The target is a DUF2285 domain-containing protein from Mesorhizobium.

Target sequence: MPNKASAVSTHVPWSGHLTAYDREHQPIFLMLLQAWFEEAGVEEMAEILGIDPWEEPVRARDAVRSHLDRLVWQLLTTGLFKD

Starting binder: NPLNLSPVQRALLRLMIAFVVLLPELGLFSAFNDEDPDDPPEIAAAKRQARRIKREFKRRAKAIIDDNDSDETIERKLDELEEEMEEALAELRN

Every structure and binding effect described here is computed, and none is measured.

The first variant puts tryptophan in place of the binder's Leu13 and tyrosine in place of its Phe32. Leu13, on the first helix, touches the target's Leu30 and Phe81, while Phe32, in a loop, lies against the target's Val42, Arg61, Val64 and Arg65. The variant is predicted to bind better and becomes the running best. Trp13 meets the target's Leu30 and Leu33, and Tyr32 keeps the old contacts while adding a hydrogen bond to the Arg61 backbone. The larger nonpolar surface and the new bond could each help, but their effects cannot be separated.

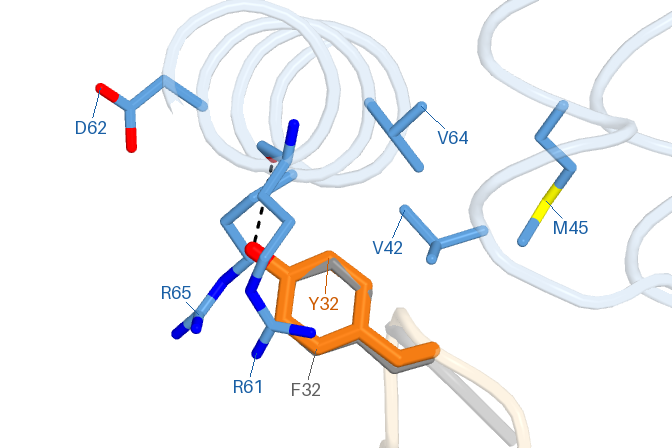
Tyrosine in place of Phe32 near the target's Val42, Arg61, Val64 and Arg65, with the old side chain gray, the new one orange and target residues blue. Each close-up shows one of several predicted models, with close polar atoms joined by dashes; the text goes by what most predictions agree on, which may be fewer bonds.

Next come glutamine in place of Ala31, which rests on the target's Arg65, and glutamate in place of Tyr32, with its packing and hydrogen bond. By the model, this variant is far less likely to bind, and it has no reliable placement on the target. Exchanging a ring for a charge beside two valines is a plausible cause, though the glutamine may contribute.

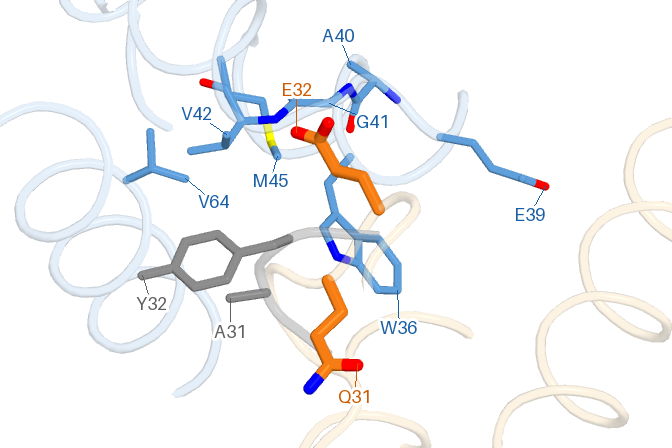
Glutamate in place of Tyr32 and glutamine in place of Ala31, overlaid on the earlier pose near the target's Trp36, Val42 and Val64.

Histidine goes in place of Phe19, a first-helix residue lying against the target's Trp36 and Phe37. The variant ranks far worse, with no dependable bound structure. Histidine keeps a ring, but its polar nitrogens may be poorly suited to this nonpolar patch.

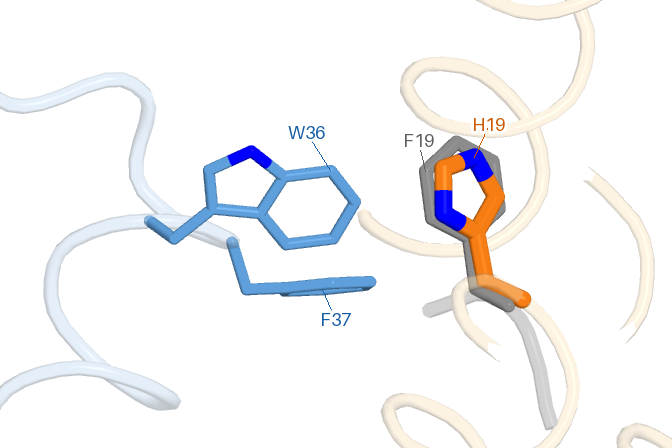
Histidine in place of Phe19, beside the target's Trp36 and Phe37.

Lysine is tried in place of Arg10, which sits on the first helix and touches the target's Asp83. The predicted effect is about neutral, and the running best keeps arginine. Lys10 only grazes Asp83, which suggests that close contact here matters little, at least while the positive charge remains.

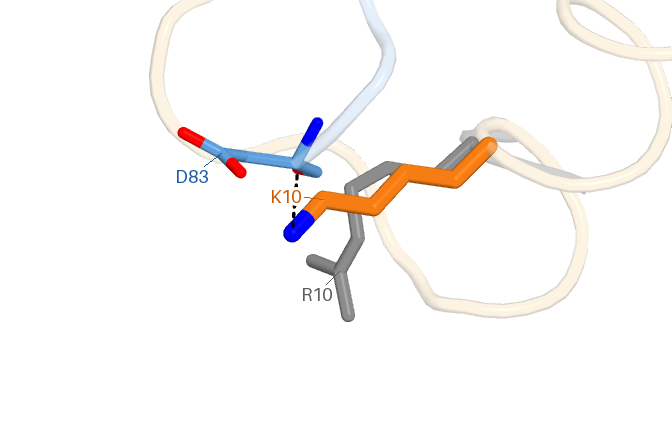
Lysine in place of Arg10, with the target's Asp83.

On the second helix, valine goes in place of Arg51, which has only marginal contact with the target's Glu39. The predicted effect is strongly negative, and the model cannot place the binder with confidence. So faint a contact does not explain the result. Lost attraction to the acidic Glu39 or valine's poor fit in helices may play a part.

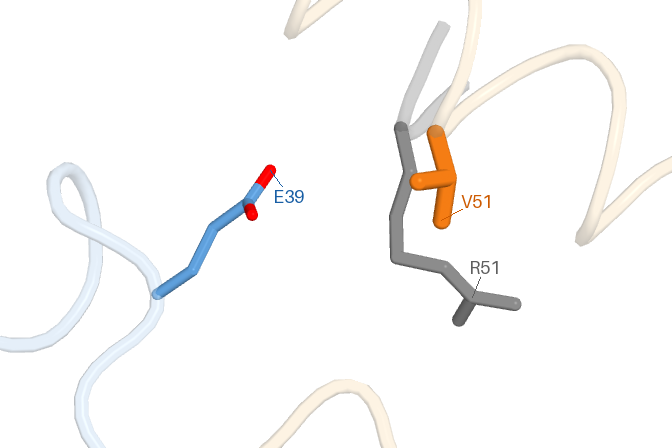
Valine in place of Arg51, with the target's Glu39.

The next variant has leucine in place of Met16, a first-helix neighbour of the target's Phe37. The modelled interaction gets weaker. Leu16 touches both Leu33 and Phe37, but the binder's Phe29 loses the target's Val72, and its Asn33 stops packing against Trp36. A branched side chain may settle less easily here than flexible methionine.

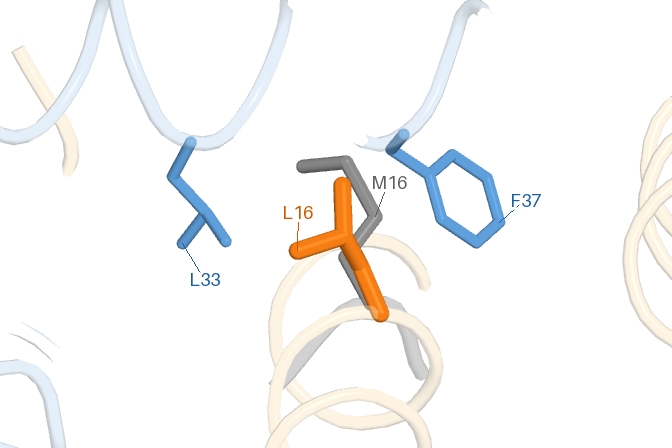
Leucine in place of Met16, beside the target's Leu33 and Phe37.

Proline goes in place of Ala31, the loop residue against the target's Arg65. This variant is predicted to bind far better and takes over as the running best. Pro31 keeps the same partner. Elsewhere, the binder's Leu5 reaches the target's Phe81, and its Lys54 loses a hydrogen bond to the Trp36 backbone. These shifts hardly explain the gain, but proline restricts the backbone and may hold the loop in a shape that presents Tyr32 well.

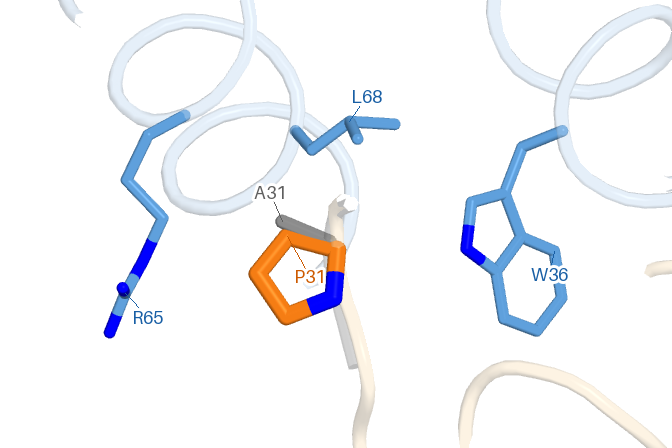
Proline in place of Ala31, near the target's Trp36, Arg65 and Leu68.

Two replacements follow together: methionine in place of Leu5, a loop residue on the target's Phe81, and lysine in place of Phe19, against Trp36 and Phe37. The pair ranks far worse and yields no trustworthy complex. A charge on the aromatic patch is a likely problem, in keeping with the histidine result, although the methionine is not tested alone.

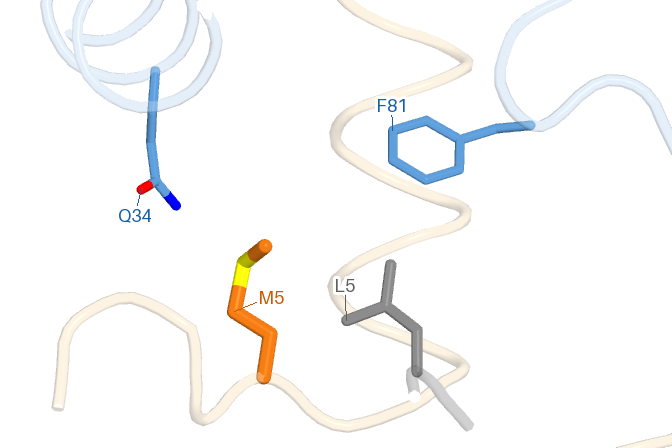
Methionine in place of Leu5, overlaid on the earlier pose near the target's Gln34 and Phe81.

Aspartate is tried in place of Tyr32, whose contacts are the target's Val42, Arg61, Val64 and Arg65. The model finds binding much less likely and settles on no convincing pose. This single replacement suggests that the nearby arginines do not make the site welcoming to an acid. It seems to need a ring that covers the valines and the nonpolar stems of the arginines.

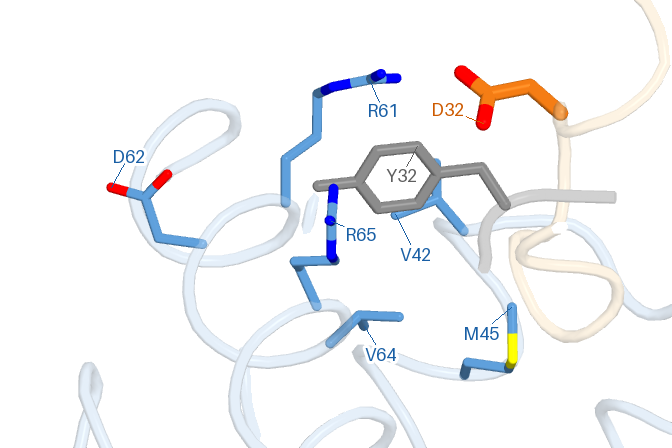
Aspartate in place of Tyr32, overlaid on the earlier pose among the target's Val42, Arg61, Val64 and Arg65.

Leucine goes in place of Met16 again, now with Pro31 present and the methionine still on the target's Phe37. The variant is predicted to bind far worse. Leu16 again touches Leu33 and Phe37, while the binder's Lys54 regains its bond to the Trp36 backbone and its Arg51 leaves Glu39. The contacts do not account for the size of the drop, but both backgrounds favor methionine.

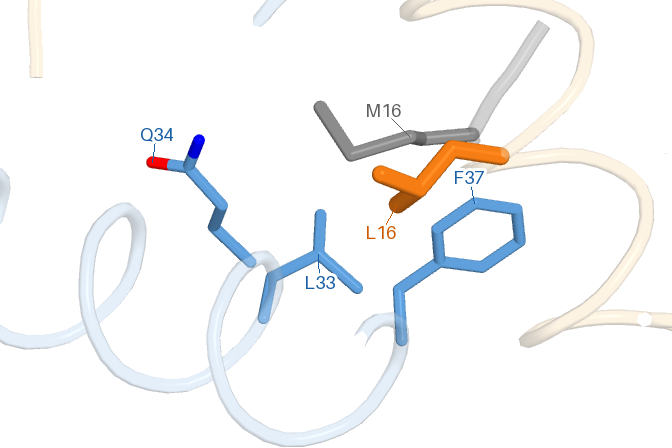
Leucine in place of Met16, near the target's Leu33, Gln34 and Phe37.

The next variant has valine in place of Pro24, a first-helix residue on the target's Val72, and tryptophan in place of Lys58, a second-helix residue that touches Phe37 and forms a salt bridge with Glu38. It ranks worse. Val24 meets Leu76 instead, and Trp58 lies against Gln34, Phe37 and Glu38, with a hydrogen bond to Glu38. Other contacts rearrange, including a loss between the binder's Phe29 and the target's Leu68. The new packing may not repay the lost charge pair, but either replacement could be responsible.

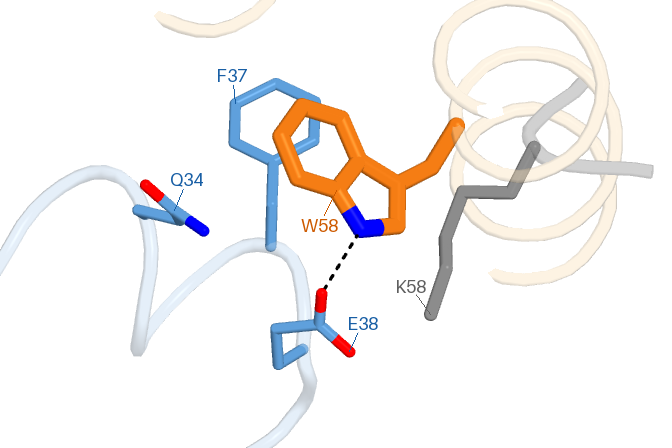
Tryptophan in place of Lys58, beside the target's Gln34, Phe37 and Glu38.

Alanine goes in place of Phe19, against the target's Trp36 and Phe37. The modelled interaction gets stronger, and this is the new running best. Ala19 still touches both rings. The binder's Leu15 now reaches Phe37 and its Met16 adds Leu33 and Gln34, although some second-helix contacts go, including the Lys58 salt bridge to Glu38. A small nonpolar residue may let the first helix sit closer, without the polarity of histidine or lysine.

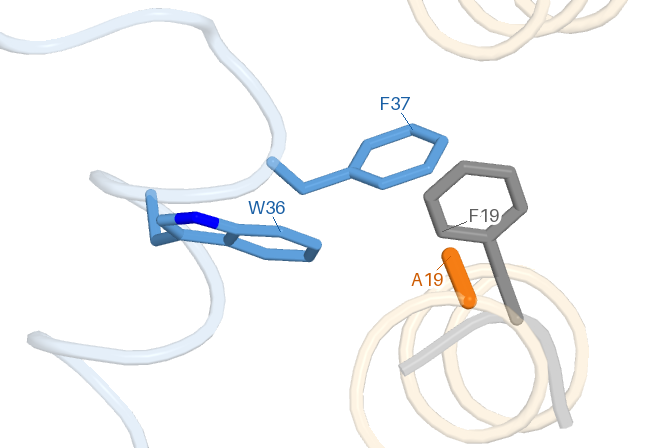
Alanine in place of Phe19, beside the target's Trp36 and Phe37.

Tyrosine is tried in place of Ser30, a loop residue whose backbone forms a hydrogen bond with the target's Trp36. The predicted effect is sharply negative, and the binder's placement becomes uncertain. A backbone bond does not directly need serine, so the bulky ring may instead disturb the loop's shape.

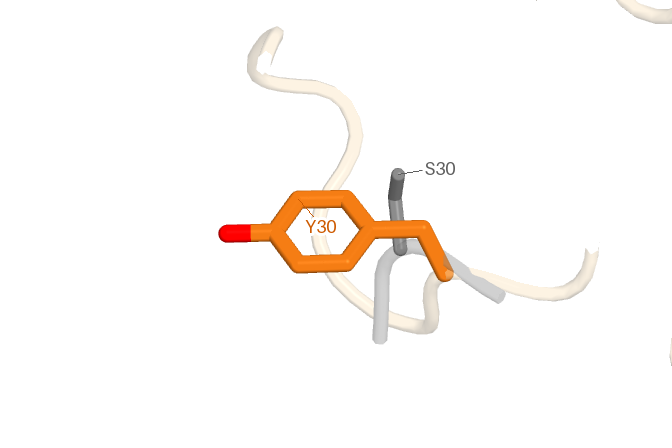
Tyrosine in place of Ser30, with no target residue near enough to be drawn.

Isoleucine goes in place of Lys54, on the second helix. The lysine lies along the target's Trp36 and Phe37, bonds to the Trp36 backbone and forms a salt bridge with Glu39. The variant is predicted to bind much worse. The binder shifts, Ile54 keeps only the packing on Trp36, and the first helix loses several contacts, among them Ala19 with Trp36. Lysine probably suits this spot because it offers both a nonpolar stem for the rings and a charged tip for the polar groups.

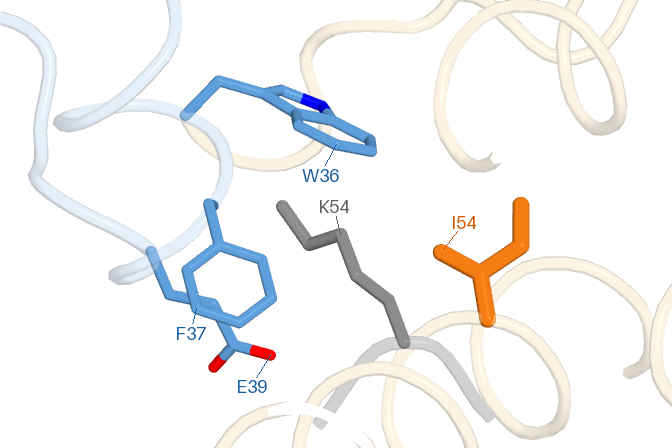
Isoleucine in place of Lys54, near the target's Trp36, Phe37 and Glu39.

Arginine is tried in place of Lys58, which now rests against the target's Phe37, Glu38 and Glu39. By the model, binding becomes far less likely, with no well-defined complex. The charge is unchanged, so the broader tip of arginine may fit poorly, though the contacts leave the cause open.

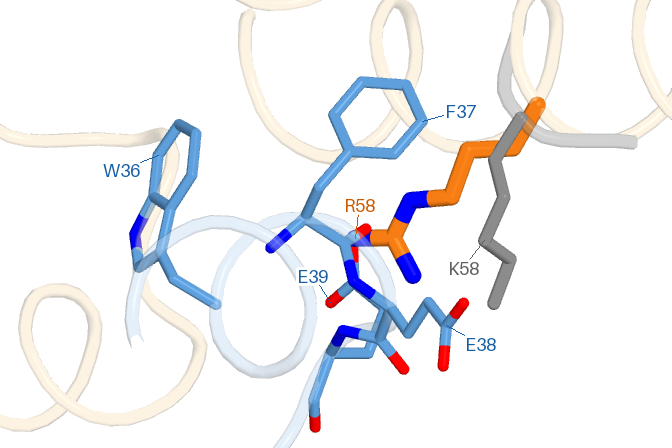
Arginine in place of Lys58, overlaid on the earlier pose near the target's Phe37, Glu38 and Glu39.

Isoleucine goes in place of Trp13, which covers the target's Leu30 and Leu33. The variant ranks far worse and has no reliable pose. Nonpolar character alone seems insufficient, and isoleucine may be too small or the wrong shape to span the two leucines.

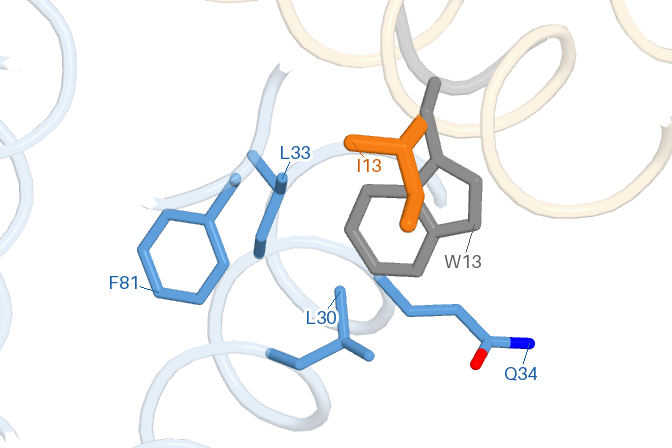
Isoleucine in place of Trp13, near the target's Leu30, Leu33 and Phe81.

Glutamate is tried in place of Arg51, which just brushes the target's Glu39. It is predicted to bind far worse, and no confident placement emerges. Repulsion from Glu39 is possible, but neutral valine also ranks far worse here, so the arginine may have a role that its direct contacts do not show.

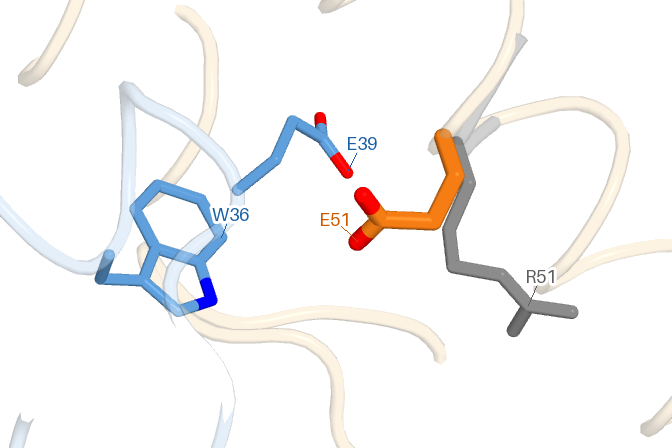
Glutamate in place of Arg51, overlaid on the earlier pose near the target's Trp36 and Glu39.

The best design overall carries Trp13, Ala19, Pro31 and Tyr32. It is predicted to bind far better than the start, and its interface is modelled with confidence.

Final binder: NPLNLSPVQRALWRLMIAAVVLLPELGLFSPYNDEDPDDPPEIAAAKRQARRIKREFKRRAKAIIDDNDSDETIERKLDELEEEMEEALAELRN

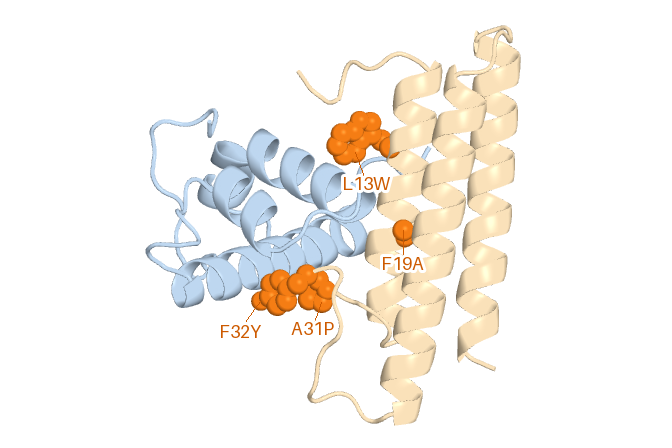
The final complex, with the target pale blue, the binder pale orange and the side chains that differ from the start as orange spheres.

The predictions favor a binder that surrounds the target's Trp36 and Phe37 with two helices and a loop. On the first helix they prefer tryptophan at 13 over the target's Leu30 and Leu33, methionine at 16, and small, nonpolar alanine at 19. The binder's Ile17, Val20, Val21, Leu23 and Pro24 extend this nonpolar face toward the target's Val72, Leu75 and Leu76, though none is tested alone. In the loop, the model favors serine at 30, proline at 31 and an aromatic ring at 32 against the target's Val42, Arg61, Val64 and Arg65, while the binder's Asn33 supplies hydrogen bonds. On the second helix it favors keeping Arg51, Lys54 and Lys58 near the acidic Glu38 and Glu39, where the binder's Arg55 also forms a salt bridge. Position 10 tolerates either arginine or lysine.

The predictions argue against isoleucine at 13, leucine at 16, polar or charged residues at 19, a bulky ring at 30, acids at 32 and removing the positive charge at 51 or 54. Even a conservative replacement can be costly in the model, as arginine at 58 shows.